Minibinder design against a DUF1836 domain-containing protein

The target is a DUF1836 domain-containing protein from Oscillospiraceae.

Target sequence: MEDLTELRQRLRTQRPVPWEQLPDFALYMDQVLSYMDRQVIRFDEDDGLTSAMVNNYTKSGLVPRAAGKKYNREHLAYLTAICVLKRVMSTRDMDLLIKQELQGERSVADGYAAFCESLDKALNITADEMELYLDESTLADAAIHFALLSYAAGVASNRYVSLLRQQQEAAGAETESRRKDRRKEKEKDEHA

Starting binder: MEELKREAEGVPEEERREFLRELREGKKRIRKFFRETLGMTEGPEEVEEDYEADQYRKLLRSQ

Computed backbone of the complex, before any changes:
């Protein structure tokens, strides 16, 4: 079993492969799964990506569809973020956040870089706080401490997602209302 | 593939020479990726062929 000092060091140093180092050639499913199994950062032991999961993600629209059964580095960037986020949020919430991050002219490369920066900050904060709990006499207290930090961060994250969803629903309702008004005006003109 | 290579014969010689050099380097990266990153000896040929076709299409599109 990895000791606490080793884990803390991994939290400070292990990061996803940056965009520029993701393969710039297309891969088939078996290679995607092999790559993700070997290259996605992992802090626990049971974190596998399966072909069924990838197929579900593309079918639901969470990840873009493959072109001719081939996956490019944009797909790998999506899958990297999803493998981390799926542990703390639903697919529906991930979909909302990913689509929001890519709104407008923001590229997948830029969205991926922003994700990696946020992850880096979160991992460093956690590693810094672990320094206070490296003594084996504090294991239970430390476990509770980090569990409660996770709970509190989850409360905040869920509220931001809820507010974002409300904003998107309000924007959609306004657009639909204006479309209805234009249709009604057009129908009146046709009855003249 | 052979149709793509045939169409590329119309590309200026200097541009084609540079393209072939870059294509060779790209194939080397693919083989290295399979060997060193994936730890695999199977599959590079199919990925290389797809990569080559894609690179030829990009070359011809830029004409």
């Amino acid at each position: 079993m990895e000791d606490l000092t080793e884990l803390r060091q991994r939290l400070r140093t292990q990061r996803p492969v940056p965009w520029e180092q993701l393969p710039d050639f297309a891969l088939y499913m078996d290679q995607v799964l092999s790559y993700m199994d070997r290259q996605v950062i992992r802090f626990d032991e049971d974190d596998g990506l399966t072909s069924a999961m990838v197929n579900n993600y593309t079918k639901s629209g969470l990840v873009p569809r493959a072109a001719g059964k081939k996956y490019n580095r944009e797909h790998l960037a999506y899958l990297t973020a999803i493998c981390v986020l799926k542990r703390v949020m639903s697919t529906r919430d991930m979909d909302l956040l990913i689509k929001q991050e890519l709104q407008g002219e923001r590229s997948v490369a830029d969205g991926y870089a922003a994700f990696c920066e946020s992850l880096d900050k979160a991992l460093n904060i956690t590693a810094d706080e672990m320094e206070l709990y490296l003594d084996e006499s504090t294991l239970a207290d430390a476990a509770i401490h980090f569990a409660l930090l996770s709970y509190a961060a989850g409360v905040a994250s869920n509220r931001y997602v809820s507010l974002l969803r409300q904003q998107q629903e309000a924007a959609g309702a306004e657009t639909e209302s204006r479309r209805k008004d234009r249709r009604k005006e057009k129908e009146k003109d046709e009855h003249a | 593939m052979e149709e793509l290579k045939r169409e590329a014969e119309g590309v200026p010689e200097e541009e084609r020479r540079e393209f072939l050099r870059e294509l060779r380097e790209g194939k080397k990266r693919i083989r290295k990726f399979f060997r060193e990153t994936l730890g695999m000896t199977e599959g590079p040929e199919e990925v290389e062929e797809d990569y080559e076709a894609d690179q030829y299409r990009k070359l011809l599109r830029s004409q």

All structures and outcomes here are computed predictions, not measurements.

Step 1 substitutes T to K at position 37, L to Y at 38 and D to I at 50. On the target, T37 touches Y35, R38 and Q39, L38 touches Q31, S34 and Y35, and D50 touches Y28 and K70. According to the structural model, the substitutions greatly decrease predicted binding. No reliable complex emerges, so the cause is unclear.

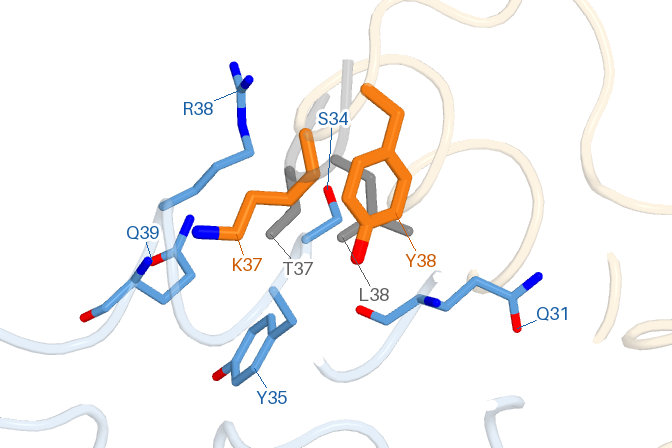
L to Y at 38 and T to K at 37, overlaid on the earlier pose near target Y35 and R38 (old side chains gray, new orange, target blue). Here and below, any dashes link polar atoms that lie close in one sampled model; the discussion ignores those that don't recur across predictions.

Step 2 substitutes E to L at position 46, D to N at 50 and D to E at 54. E46 touches target Y28, D50 touches target Y28 and K70, and D54 has no lasting partner. The variant is predicted to bind better and becomes the current lead. L46 lies against target Y28, N50 keeps only K70, and E54 grazes A26 and K70. Leucine may suit the aromatic ring better, though its effect is not isolated.

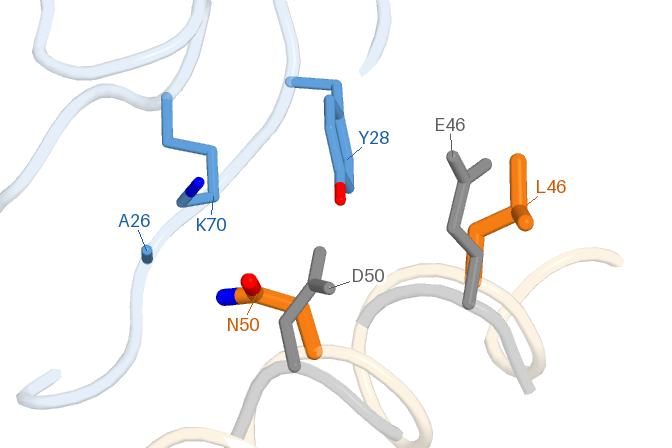
D to N at 50 and E to L at 46, near target Y28 and K70.

Step 3 substitutes I to V at position 30, against target F25, and T to D at 37, against target Y35. When you put these into the binder, predicted affinity falls. Both contacts persist and D37 adds a backbone hydrogen bond to target R38, leaving the loss unexplained.

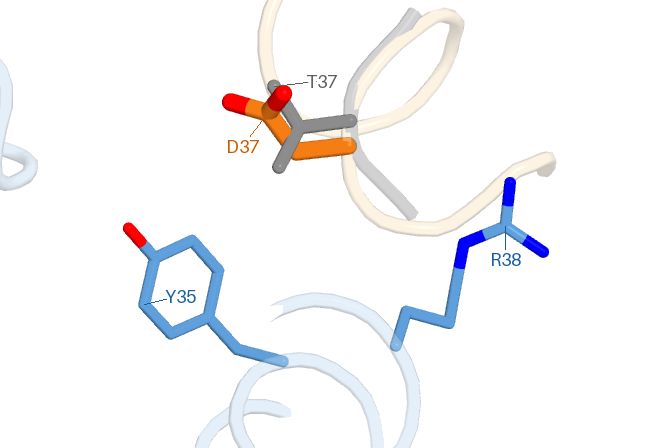
T to D at 37, near target Y35 and R38.

Step 4 substitutes I to V at position 30, M to E at 40 and E to L at 48. I30 touches target F25, M40 grazes target S34, and E48 has no regular partner. In simulations, the variant is predicted to bind more favorably than the current lead and replaces it. V30 keeps F25, while E40 and L48 hold no target contact, so these contacts do not explain the gain.

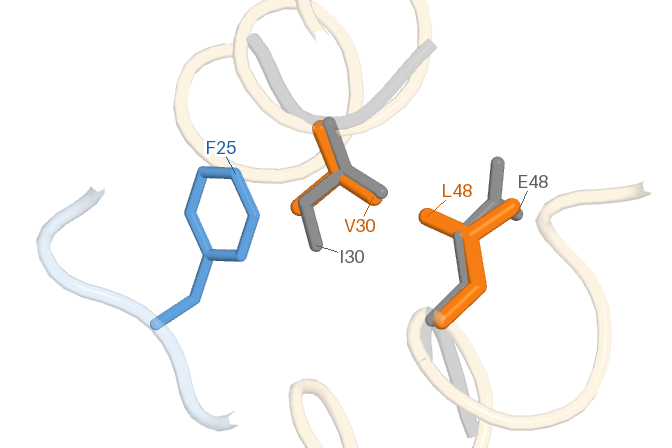
I to V at 30 and E to L at 48, with target F25.

Step 5 substitutes V to Y at position 30, against target F25, and N to Y at 50, which hydrogen-bonds to target K70. The model predicts much weaker binding and cannot place the binder reliably. Two large rings may crowd the interface.

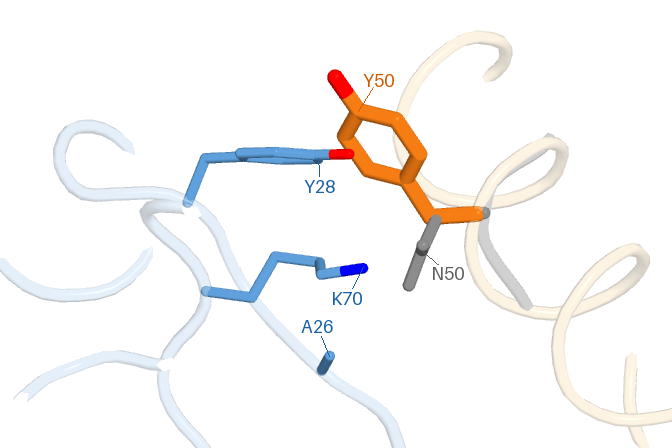
N to Y at 50, overlaid on the earlier pose near target Y28 and K70.

Step 6 substitutes V to I at position 30, V to Y at 47 and N to D at 50. V30 touches target F25, V47 target F25, Y28 and Q31, and N50 target K70. The variant is dropped, with far worse predicted binding. Y47 hydrogen-bonds to the target's A26 backbone and D50 bonds to target Y28 and K70, but binder L46 and Y51 lose their packing. The new ring may displace them.

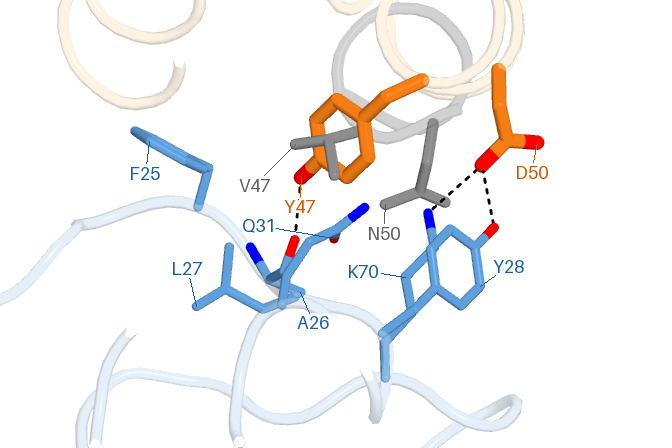
V to Y at 47 and N to D at 50, near target A26, Y28 and K70.

Step 7 substitutes T to Y at position 37, L to W at 38 and E to S at 42. T37 and L38 cover target Q31, S34, Y35 and R38, and E42 hydrogen-bonds to that S34. With these in the binder, expected affinity falls steeply. W38 reaches target L27 and bonds to S34, but Y37 loses Y35, S42 disengages, and binder F33 and Y51 lose target L27 and F25, respectively. Added bulk probably disturbs neighboring packing.

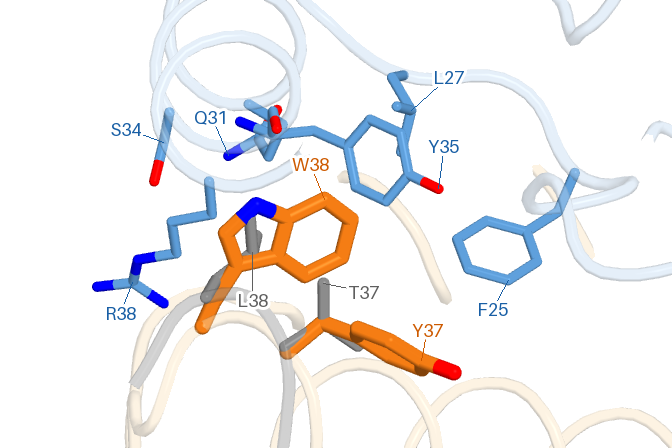
L to W at 38 and T to Y at 37, near target L27, S34 and Y35.

Step 8 substitutes T to S at position 37 and L to I at 38, both against the target helix around Y35, and N to D at 50, against target K70. In simulations of the complex, the variant is predicted to bind less favorably than the current lead. S37 and I38 keep their partners and D50 bonds to target Y28 and K70. However, binder V47 loses target Q31, and binder E42 nears target D30, possibly causing repulsion.

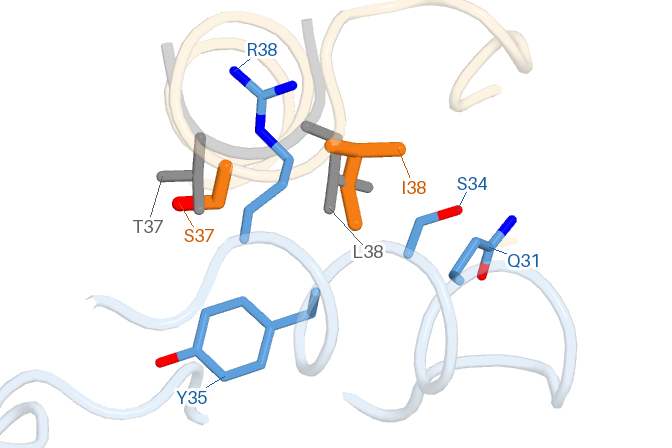
L to I at 38 and T to S at 37, near target Q31 and Y35.

Step 9 substitutes R to A at position 29 and F to W at 33. R29 forms a salt bridge with target D24, and F33 nestles among target P23, F25, L27 and Y35. According to the model, predicted binding decreases. W33 keeps those partners, but the bridge disappears and binder Y51 leaves target F25; either loss could matter.

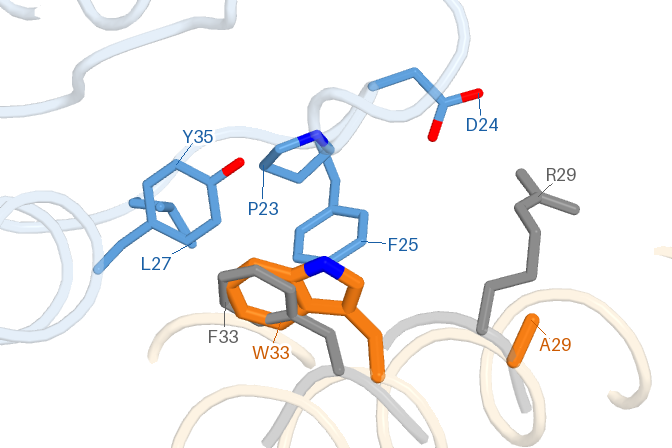
F to W at 33 and R to A at 29, near target D24, F25 and Y35.

Step 10 substitutes F to M at position 34, E to D at 42 and E to G at 54. The old residues contact target Q31, S34 and K70, respectively. The variant is predicted to bind far worse and is dropped. M34 keeps Q31, but the S34 hydrogen bond and K70 salt bridge vanish, and binder V47 loses target Y28. Binder R57 now sits near K70 and may repel it.

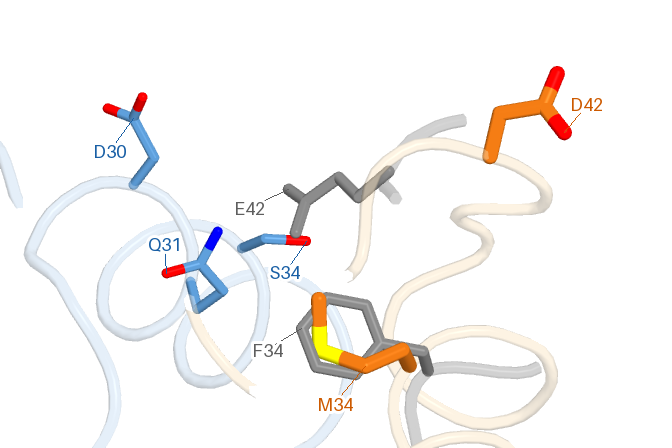
F to M at 34 and E to D at 42, near target Q31 and S34.

Step 11 substitutes T to Y at position 37, E to L at 42 and V to I at 47. T37 touches target Y35 and R38, E42 target S34, and V47 target F25, Y28 and Q31. When you introduce these, predicted affinity falls sharply. No dependable structure results; tyrosine at 37, shared with step 7, is one suspect.

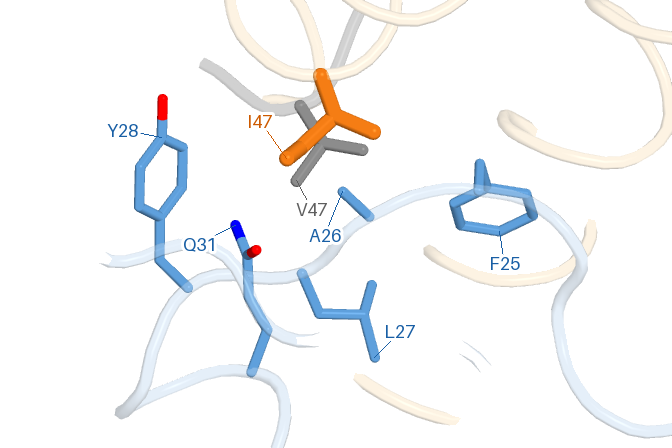
V to I at 47, near target F25, Y28 and Q31.

Step 12 substitutes F to V at position 33, F to H at 34 and L to A at 38. Together, the old residues cover target P23, F25, L27, Q31, S34 and Y35. In simulations, computed binding is far less favorable than for the current lead. Placement becomes uncertain, plausibly because so much hydrophobic surface is gone.

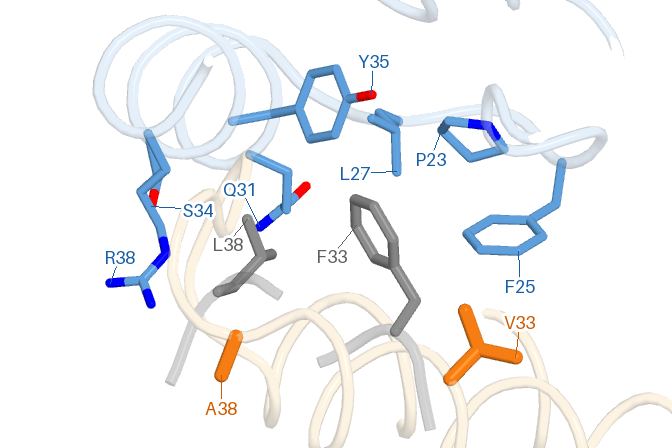
F to V at 33 and L to A at 38, overlaid on the earlier pose near target F25 and Y35.

Step 13 substitutes V to I at position 30, against target F25, and L to Y at 38, against target Q31, S34 and Y35. Modelled binding decreases greatly. Those contacts survive, and Y38 adds a hydrogen bond to the Q31 backbone. Since earlier leads accommodate I30, tyrosine's bulk is the likelier cause.

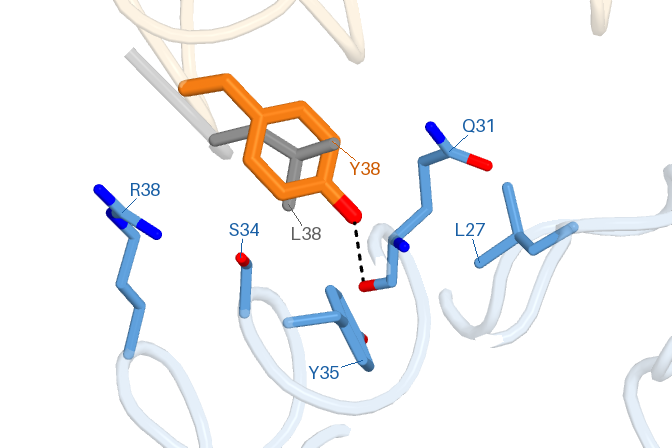
L to Y at 38, near target Q31, S34 and Y35.

Step 14 substitutes T to D at position 37, L to E at 46 and N to D at 50. T37 touches target Y35 and R38, L46 target Y28, and N50 target K70. The prediction is no real gain or loss, so the current lead stays. D50 bonds to Y28 and K70, and the binder's loop gains contacts with target D30 and S34, but binder V47 loses target Q31. These changes may cancel.

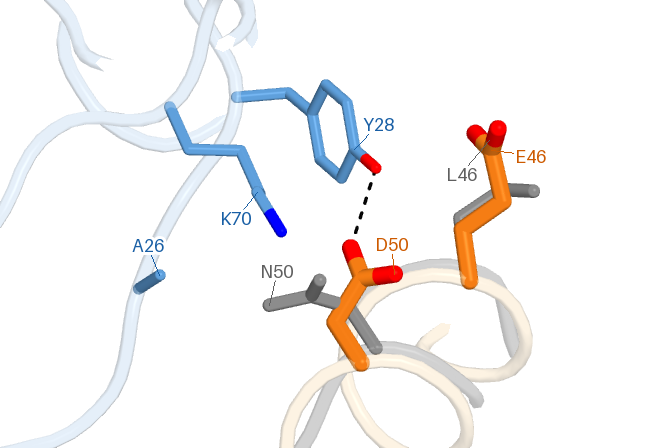
N to D at 50 and L to E at 46, near target Y28 and K70.

Step 15 substitutes T to D at position 37, against target Y35 and R38, and P to L at 44, which has no lasting target contact. With these in the binder, predicted affinity rises, making this the current lead. Contacts at both positions are unchanged. Aspartate may complement R38's charge, but its other variants show no gain, so replacing proline may help by altering the binder's third helix.

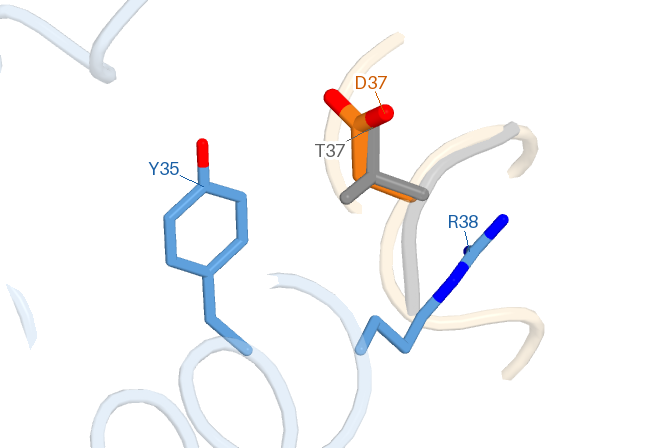
T to D at 37, near target Y35 and R38.

Step 16 substitutes F to I at position 33, among target P23, F25, L27 and Y35, and G to N at 43, which grazes target Q31. In simulations, the variant is expected to bind far less favorably than the current lead. No convincing complex forms, perhaps through loss of the aromatic ring or of loop flexibility.

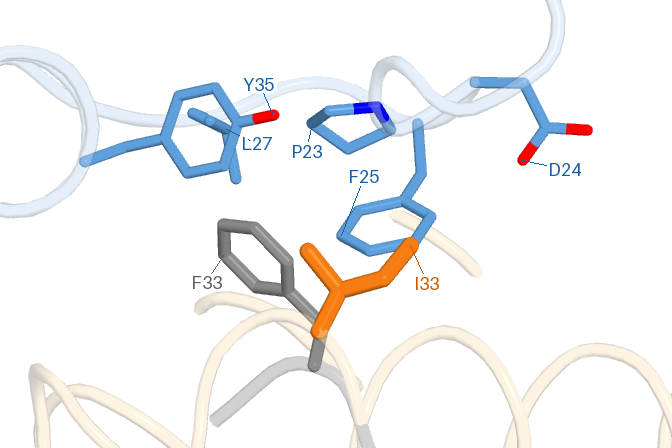
F to I at 33, overlaid on the earlier pose near target F25 and Y35.

Step 17 substitutes R to D at position 29, E to D at 40 and V to A at 47. R29 pairs with target D24, E40 grazes target S34, and V47 touches target Y28 and Q31. According to the model, predicted binding decreases greatly. The arrangement is uncertain, but D29 could repel D24 and alanine could leave a gap.

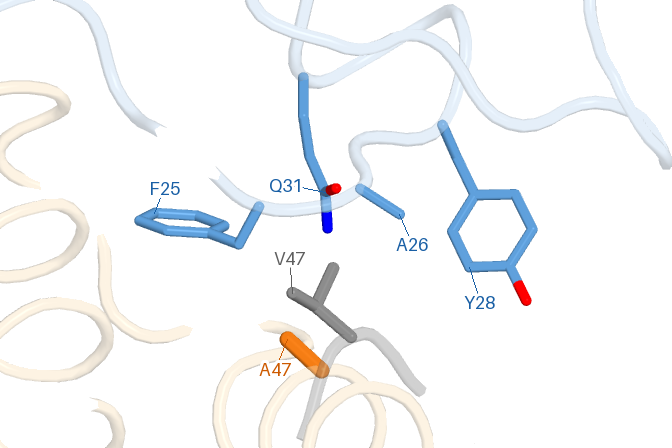
V to A at 47, near target Y28 and Q31.

Step 18 substitutes R to W at position 29, paired with target D24, and Y to S at 51, against target F25. The variant is dropped, with much worse predicted binding. It finds no reliable placement, possibly because a salt bridge and aromatic packing are lost together.

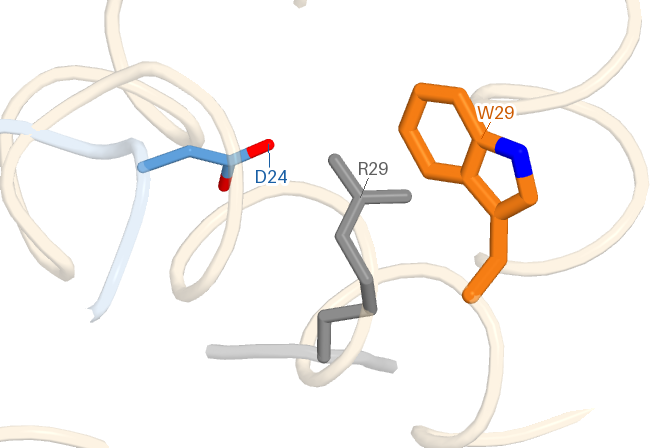
R to W at 29, overlaid on the earlier pose near target D24.

The best design overall comes from step 15 and is predicted to bind far better than the start. It carries V30, D37, E40, L44, L46, L48, N50 and E54.

Final binder: MEELKREAEGVPEEERREFLRELREGKKRVRKFFREDLGETEGLELVLENYEAEQYRKLLRSQ

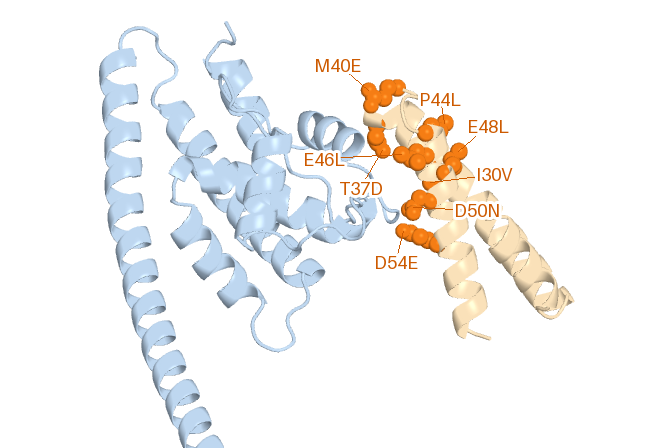
The final complex, with the target pale blue, the binder pale orange and side chains changed from the start as orange spheres.

The predictions favor a closely fitted hydrophobic face: binder F33 among target P23, F25, L27 and Y35, V30 and Y51 on target F25, F34 and L38 on the target helix around Q31, and L46 and V47 on target Y28. Around it they favor complementary polar groups, with R29 at target D24, N50 and E54 at target K70, and a small residue such as D37 beside target R38.

They disfavor large rings at binder positions 30, 37, 38, 47 and 50, replacing F33, and removing either salt bridge. Extra hydrogen bonds do not appear to rescue disturbed packing. Every step combines substitutions, so these preferences for individual positions remain inferences.